# Minibinder design against a thioredoxin domain-containing protein

The target was a thioredoxin domain-containing protein from Alphaproteobacteria.

Target sequence: MNSYRFDYGFFRRLFVLAAILAFVMPATNANAQLLHDVKAKPAAKNFELPDLDGKNVKLSDFSGKVVVVNFWATWCPPCRKEIPSMQRAWNILKEKDVMMLAVHVGGTEDKVWTFLTDFGVEFPVLMDKSSKVSRAWPLVGLPVTFIVDPKGRIALRAIGGREWDDPKLIDQILALRE

Starting binder sequence: MEEDEEYEELLESAYSEAEERMIEEKNFTEESQEKYAKENGMTLYEAKLYFGSQLYLYAQDVLEEEEKEKQ

This is the structural model for those sequences.
């Protein structure tokens, strides 16, 4: 028997029993692929990165706003899959005082520009060519998205892709506004 | 909410299991990552992130398997 399979089964049975006694839990939220709460709310590490035109953008320039900070790369299939819904979410969020910054890990401006033309992307894209910013943020793979609150703290996180224009997900982001 | 905290714990466990399985299958070795980097014109760090993305997908499969066993 594989030890890590045994350990998972034991812990999950204990959680189920406790939940049954507390109340009937709704089964619907498991499929929403929502944003997950980051209880510690650590300060988001600032960065200064060029956009595709070479203009530098600082995360700290958006203090007072909710900021969606997405880490991605053109070679990342689940990153590519979520881009259309990110664009639809941007169309909603930009009208509601929420910023979106898509940080591209590595690569070149030419490759990213060619890719963005194919997808009709209009949200801000920043180039982390050296990967220095990506290395400083807590990610092991892509995509990972952090929602930074108006005080510059990481409040929500998504590991893996999402349907970004899902109304429940949009509501989670908007709820962080002051 | 308590569901978000339970999800985080389950996700961390799924990461550990997925990483161990990938190491055992030699898909997550430095040598395979270096080979992938060279073959695809990327830095070693970018290749590590590519394999980490596979780790995320594998961990999600583990979570889905665990949820099905509860039903």
């Amino acid at each position: 028997m594989n030890s890590y399979r045994f350990d998972y089964g034991f812990f999950r049975r204990l959680f189920v029993l406790a939940a049954i006694l507390a109340f009937v839990m709704p089964a619907t939220n498991a499929n929403a692929q929502l944003l997950h709460d980051v209880k510690a709310k650590p300060a988001a590490k600032n960065f200064e990165l060029p956009d595709l035109d070479g203009k530098n953008v600082k995360l700290s320039d958006f203090s007072g706003k909710v900021v969606v900070v997405n880490f991605w790369a053109t070679w990342c299939p689940p990153c590519r899959k979520e881009i259309p819904s990110m664009q639809r979410a941007w169309n909603i969020l930009k009208e509601k005082d929420v910023m979106m910054l898509a940080v591209h890990v590595g690569g070149t401006e030419d490759k990213v520009w060619t890719f963005l033309t194919d997808f009709g992307v209009e949200f801000p894209v920043l180039m982390d060519k050296s990967s220095k910013v990506s290395r400083a943020w807590p990610l092991v793979g892509l995509p990972v998205t952090f929602i930074v609150d108006p005080k510059g703290r990481i409040a929500l996180r998504a590991i893996g892709g999402r349907e970004w224009d899902d109304p429940k997900l949009i509501d989670q982001i908007l709820a962080l506004r002051e | 909410m308590e569901e978000d905290e339970e999800y985080e714990e389950l996700l961390e466990s799924a990461y550990s299991e997925a990483e161990e399985r990938m190491i055992e299958e030699k898909n997550f070795t430095e040598e395979s990552q270096e080979k992938y980097a060279k073959e695809n014109g990327m830095t070693l760090y970018e290749a590590k992130l590519y394999f980490g993305s596979q780790l995320y997908l594998y961990a999600q499969d583990v979570l889905e398997e665990e949820e099905k066993e509860k039903q």

All structures and binding effects described here were predicted by computation, not measured in a laboratory.

## Gly52Ser/Glu66Tyr

The Gly52Ser/Glu66Tyr mutant had weaker predicted binding than the starting design, which remained the incumbent, or best design so far. Binder Gly52, in helix 3, had grazed the target's loop residues Val140 and Gly141, while binder Glu66 had no lasting contact. The mutant could not be placed reliably on the target. Glycine lets a helix approach another backbone closely, so even a small serine may have crowded the loop, although an effect of Tyr66 could not be excluded.

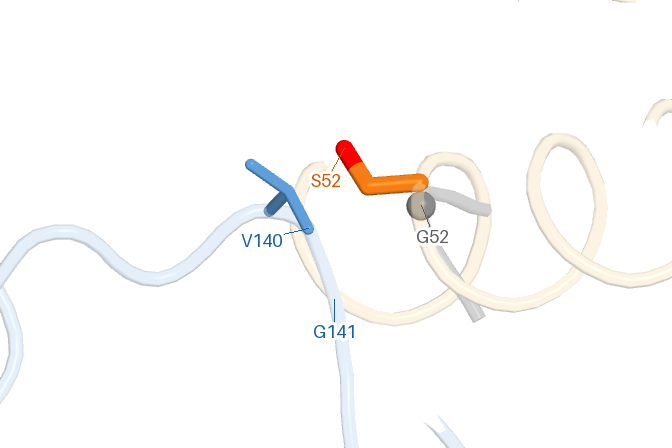
Gly52Ser beside target Val140 and Gly141, with the old side chain in gray, the new one in orange and target residues in blue. Here and below, any dashes link polar atoms that lie close in one sampled model; the text goes by what most predictions agree on, which may be fewer bonds.

## Glu46Asp/Tyr56Met

With Glu46Asp/Tyr56Met, the modelled interaction got weaker. Both swaps altered contact residues in helix 3. Binder Glu46 had rested against target Trp75. Binder Tyr56 had hydrogen-bonded to the backbone of target Val140 and Gly141 and lain against those residues, Val144 and Ile159. Aspartate has less reach than glutamate, and methionine lacks tyrosine's hydroxyl group. Either loss could explain why no dependable binding position emerged.

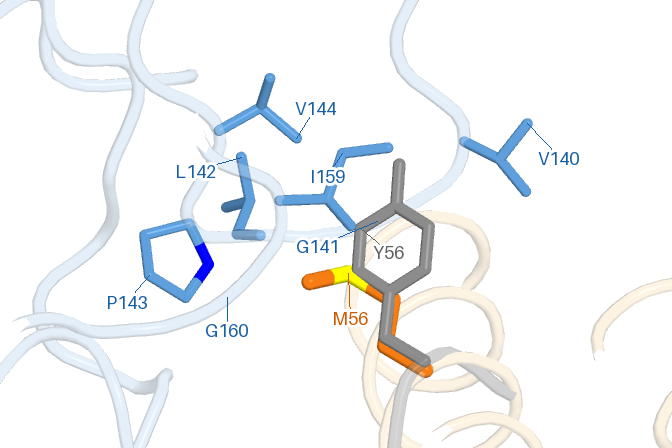
Tyr56Met laid onto the earlier design's pose, near target Val140 to Val144, Ile159 and Gly160.

## Ser16Trp/Lys70Gln

Predicted binding was also weaker for Ser16Trp/Lys70Gln. Neither binder position, 16 in helix 1 or 70 at the end of helix 3, held a steady contact with the target before or after. The binder shifted on the target, perhaps in response to the bulky tryptophan, but the contacts did not explain the decline.

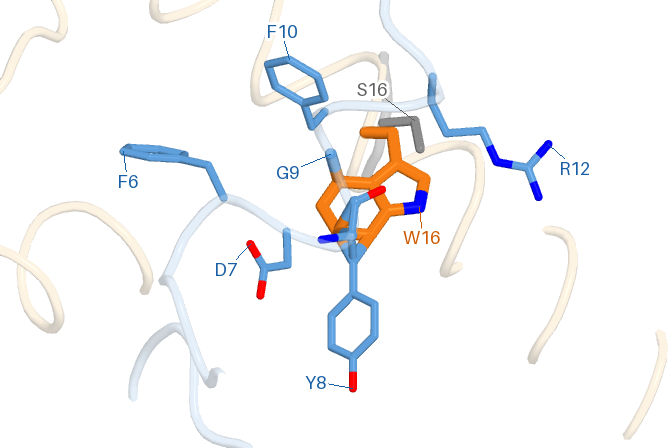
Ser16Trp near target Phe6 to Phe10 and Arg12, with the old binder laid onto the new pose.

## Tyr7Arg/Glu46Asp

Tyr7Arg/Glu46Asp made the modelled interaction much weaker. Binder Tyr7, in helix 1, had leaned on target His36, and the mutant traded that ring for a flexible, positive side chain while again shortening binder Glu46 beside target Trp75. No convincing complex was found. Both mutants carrying Asp46 had now lost ground, which cast suspicion on that swap, and the larger drop here hinted that Tyr7 mattered too.

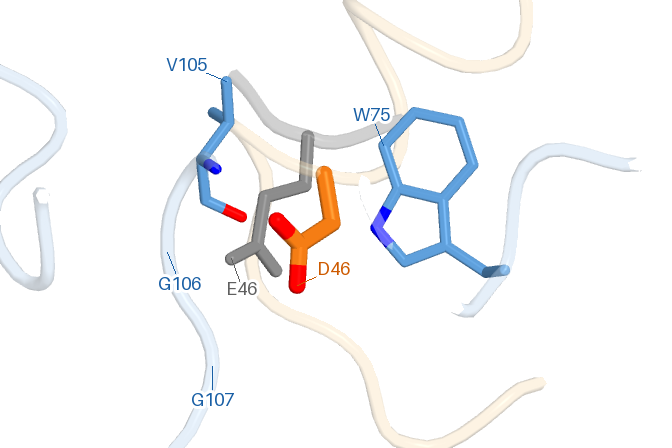
Glu46Asp laid onto the earlier design's pose, beside target Trp75, Val105, Gly106 and Gly107.

## Glu20Gln/Tyr45Phe

Glu20Gln/Tyr45Phe left predicted binding about the same, and the swaps were not kept. Binder position 20 had no persistent contact in either form. In helix 3, Phe45 covered the same target residues as Tyr45: Val105, Ser131, Ser134 and Arg135. This suggested that the ring mattered more than its hydroxyl. As the binder moved, its Leu49 picked up target Leu139 and its Tyr56 lost the hydrogen bond to the target's Val140 backbone, changes that may have offset each other.

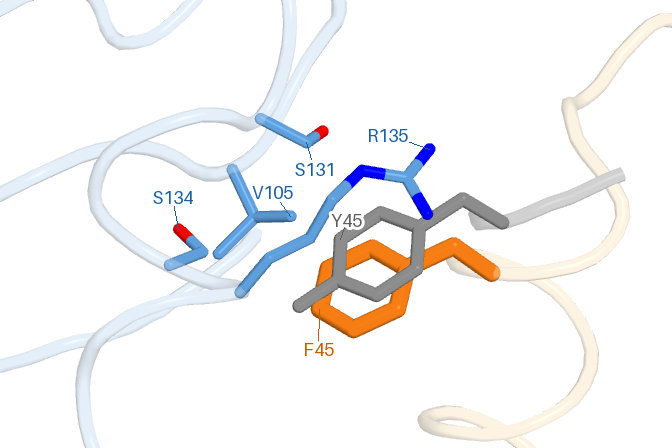
Tyr45Phe with target Val105, Ser131, Ser134 and Arg135.

## Glu46Arg/Glu66Arg

The modelled interaction became far weaker with Glu46Arg/Glu66Arg. Both swaps reversed a charge in helix 3, but only binder Glu46 had been in steady contact with the target, at Trp75. Arginine often stacks well on tryptophan, yet this mutant had no trustworthy placement. Its length or charge may have been a poor fit at position 46, though the change in overall charge could also have contributed.

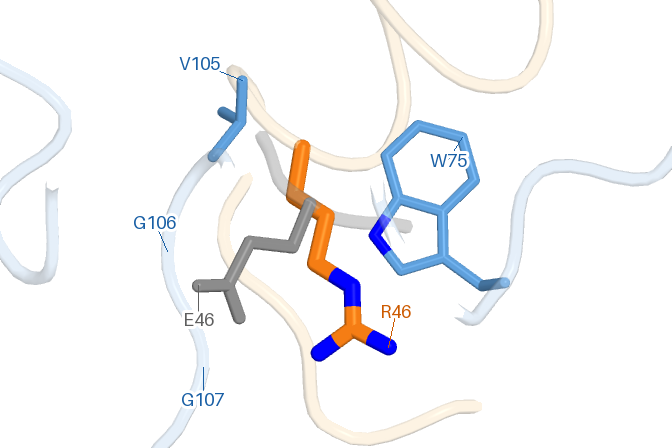
Glu46Arg beside target Trp75, Val105, Gly106 and Gly107.

## Glu46Leu/Tyr50Ile

Glu46Leu/Tyr50Ile weakened predicted binding greatly. Binder Glu46 and Tyr50, one helical turn apart, had both pressed against target Trp75, and with branched aliphatic residues in their place the binding arrangement became uncertain. Hydrophobicity alone was apparently not enough beside this tryptophan. The mutant gave up both a carboxylate and a flat aromatic face, and their contributions could not be separated.

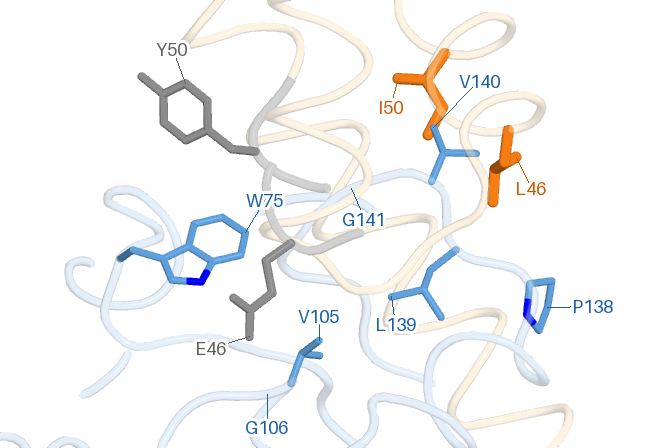
Glu46Leu/Tyr50Ile laid onto the earlier design's pose, near target Trp75, Val105, Gly106 and Pro138 to Gly141.

## Ser13Ala/Arg21Ile

For Ser13Ala/Arg21Ile, predicted binding was essentially unchanged, so the incumbent stayed. Neither of these helix 1 residues had been part of the interface. After the binder repositioned, its Ala13 still made no steady contact, but its Ile21 met target Leu17, in a hydrophobic stretch outside the main site. That pairing was chemically reasonable but brought no evident benefit.

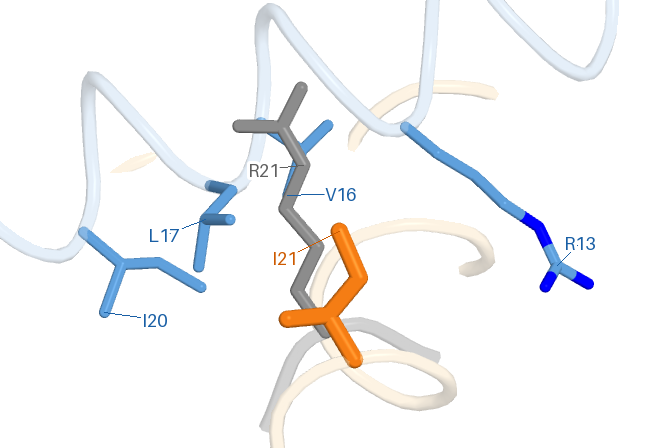
Arg21Ile near target Arg13, Val16, Leu17 and Ile20, with the old binder laid onto the new pose.

## Glu5Trp/Ala14Val

The modelled interaction held roughly level with Glu5Trp/Ala14Val, and neither helix 1 swap was retained. Binder Glu5 had lain along target Lys39 and formed a salt bridge with it, whereas Trp5 only brushed the lysine in a shifted complex. Binder position 14 stayed out of the interface. The salt bridge thus seemed dispensable, as ion pairs exposed to water often are.

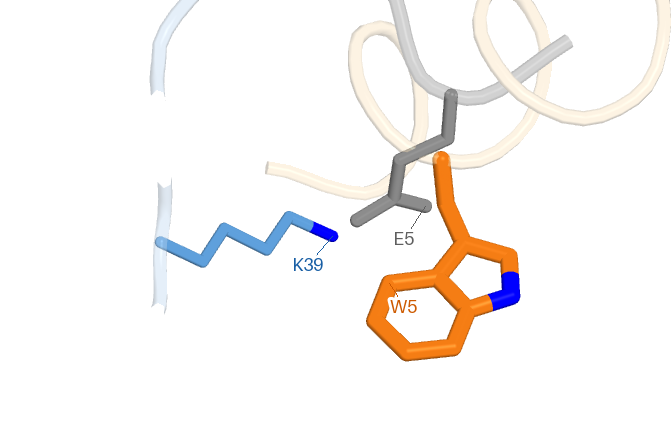
Glu5Trp next to target Lys39.

## Leu63Ile/Glu67Pro

Leu63Ile/Glu67Pro made little difference to predicted binding and was not carried forward. Both binder positions lay late in helix 3, without stable target contacts before or after. The binder moved, and its Leu49 lost touch with target Val140. Proline usually disrupts a helix, but so near the chain's end it probably spared the turns that faced the target.

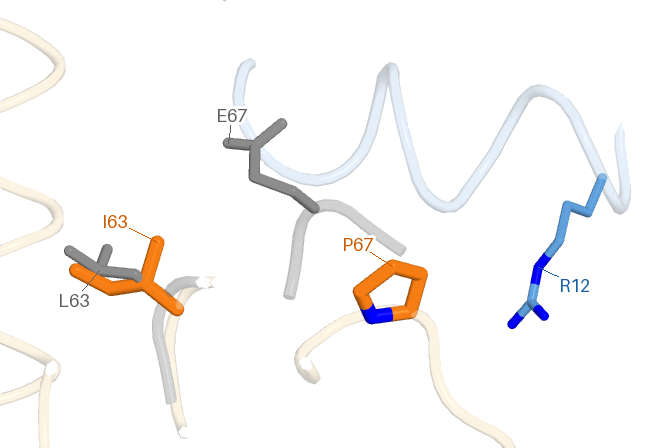
Leu63Ile/Glu67Pro with target Arg12, the old binder laid onto the new pose.

## Tyr50Leu/Leu63Asp

Predicted binding was weaker with Tyr50Leu/Leu63Asp, and the mutant had no well-defined position on the target. Binder Tyr50 had lain against target Trp75, while binder Leu63 had no regular partner. As with isoleucine earlier, losing the ring at position 50 was a plausible cause. However, aspartate is a poor helix former, so Asp63 may also have unsettled helix 3.

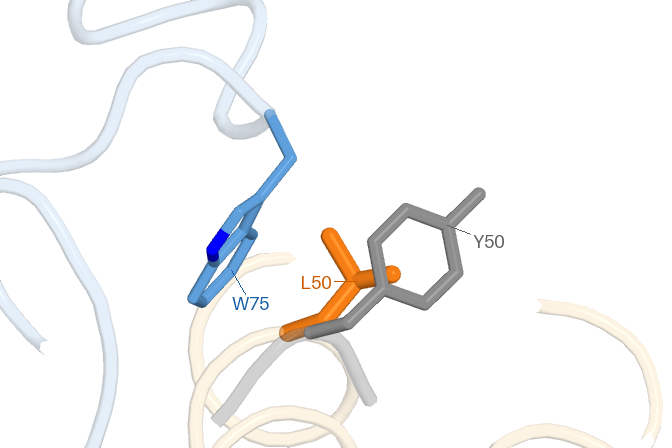
Tyr50Leu beside target Trp75.

## Tyr56Gln/Glu67Asp

With Tyr56Gln/Glu67Asp, the modelled interaction got stronger, and this mutant became the incumbent. Binder Tyr56 had hydrogen-bonded to the backbone of target Val140 and Gly141. Gln56 instead bonded to the backbone of Gly141, Leu142 and Pro143, keeping close contact with Gly141 and Ile159 but giving up Val140 and Val144. A glutamine amide can both donate and accept hydrogen bonds, which suits an exposed loop backbone and which the earlier methionine could not match.

Binder position 67 had no steady contact in either form, making Gln56 the likelier source of the gain, though it was not tested alone. The binder also shifted: its Met1 backbone gained a hydrogen bond to target Lys39, and its Leu49 left target Val140.

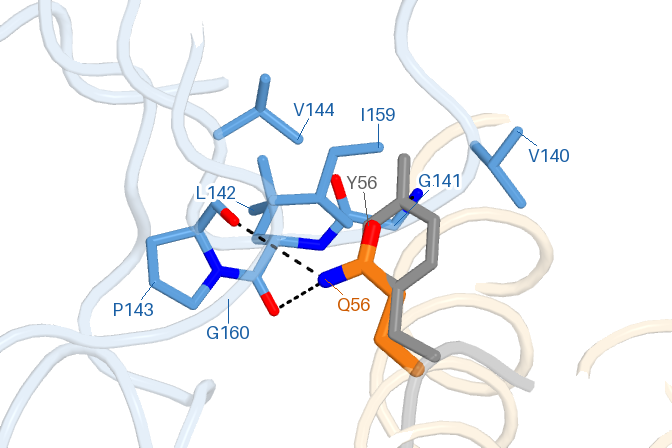
Tyr56Gln with target Val140 to Val144, Ile159 and Gly160.

## Gln60Leu/Asp61Glu

Gln60Leu/Asp61Glu strengthened predicted binding, and both helix 3 swaps passed into the new incumbent. Binder Gln60 had only skimmed Ile159, on a target strand, whereas Leu60 settled against it. Covering an isoleucine with another hydrophobic side chain was a likely source of the gain. Binder position 61 remained without a steady partner, although glutamate favors helices more than aspartate and may have helped indirectly. The gain came despite lost hydrogen bonds from binder Met1 to target Lys39 and from binder Gln56 to target Gly141.

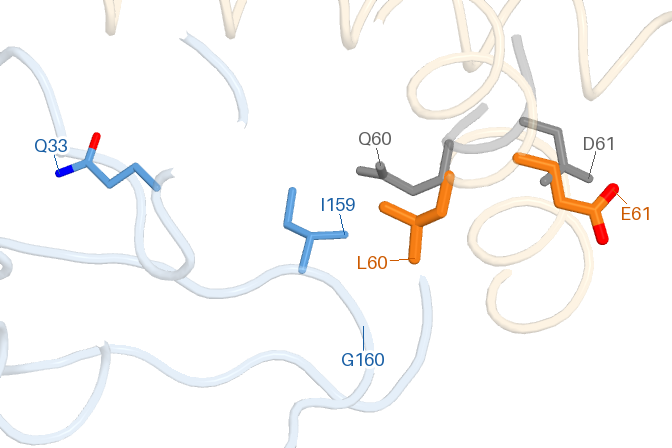
Gln60Leu/Asp61Glu near target Gln33, Ile159 and Gly160.

## Glu46Gly/Tyr50Trp

The modelled interaction weakened with Glu46Gly/Tyr50Trp, and the incumbent stood. In that design, binder Glu46 hydrogen-bonded to the backbone of target Gly107. Gly46 had no side chain to do so and made only glancing contact with target Trp75, while binder Trp50 still lay against Trp75 as tyrosine had. The binder shifted, losing both its Glu8 salt bridge to target Arg157 and its Met42 contact with Trp75.

Every replacement of Glu46 had come in a poorer mutant, consistent with a need for glutamate's combination of reach and charge. None was tested alone, however, and here the larger ring at position 50 could also have displaced the binder.

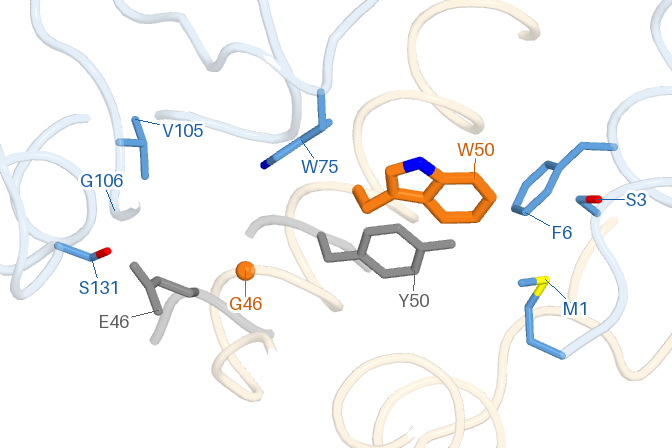
Glu46Gly/Tyr50Trp with target residues including Trp75, Val105, Gly106 and Ser131.

## Glu8Asp/Asp67Leu

Predicted binding was stronger for Glu8Asp/Asp67Leu, which took over as the incumbent. In helix 1, the shorter Asp8 preserved the salt bridge that Glu8 had made with target Arg157. Binder Asp67 had lightly touched target Asn29 and Asn31, whereas Leu67 had no lasting contact. The binder shifted, but no new contact accounted for the gain, and neither swap could be credited separately.

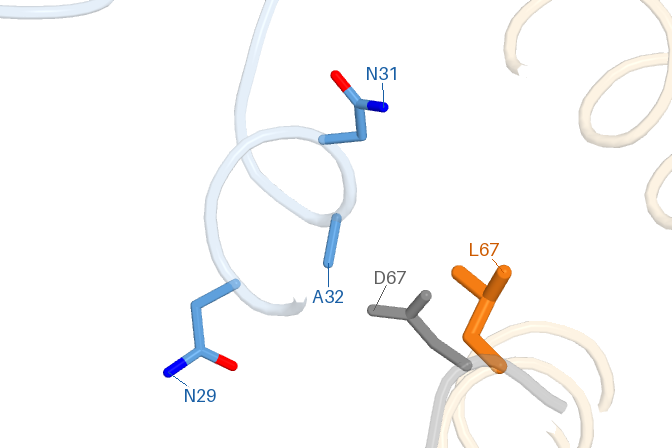
Asp67Leu near target Asn29, Asn31 and Ala32.

## The final design

That mutant was the best overall, with a confidently modelled interface and far stronger predicted binding than the start. Relative to the starting sequence, it carried Glu8Asp/Tyr56Gln/Gln60Leu/Asp61Glu/Glu67Leu.

Final binder sequence: MEEDEEYDELLESAYSEAEERMIEEKNFTEESQEKYAKENGMTLYEAKLYFGSQLQLYALEVLEEELKEKQ

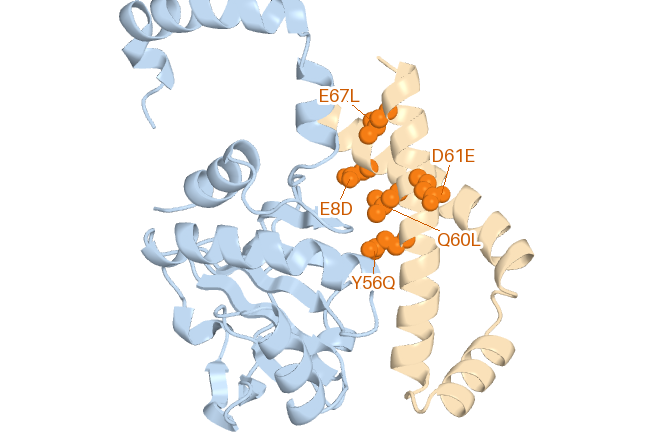
The final complex, with the target in pale blue, the binder in pale orange and side chains that differ from the start as orange spheres.

## What this target wants from a binder

The predictions favored a helix 3 that covered target Trp75 and hydrogen-bonded to nearby loop backbone. Binder Met42, Leu49 and Tyr50 supplied the nonpolar surface against Trp75, with Leu49 also reaching target Val105, Gly141 and Leu142. Binder Glu46 bonded to target Gly107, Ser53 to Leu142, and Gln56 to Leu142 and Pro143. Binder position 45 accepted tyrosine or phenylalanine against target Ser131, Ser134 and Arg135, and leucine was favored at position 60, over target Ile159.

On helix 1, the favored designs kept Tyr7 against target His36 and an acidic residue at position 8 for target Arg157. The salt bridge from binder Glu5 to target Lys39 appeared optional, and binder Asp4 remained close to the like charge of target Asp37, an arrangement no swap tested.

Although the swaps always came in pairs, the predictions argued against replacing binder Glu46 or Tyr50 and, more tentatively, against enlarging Gly52, removing the ring at position 7 or putting methionine at position 56. They favored polar side chains able to reach the target's loop backbone, with hydrophobic ones placed over its exposed nonpolar residues.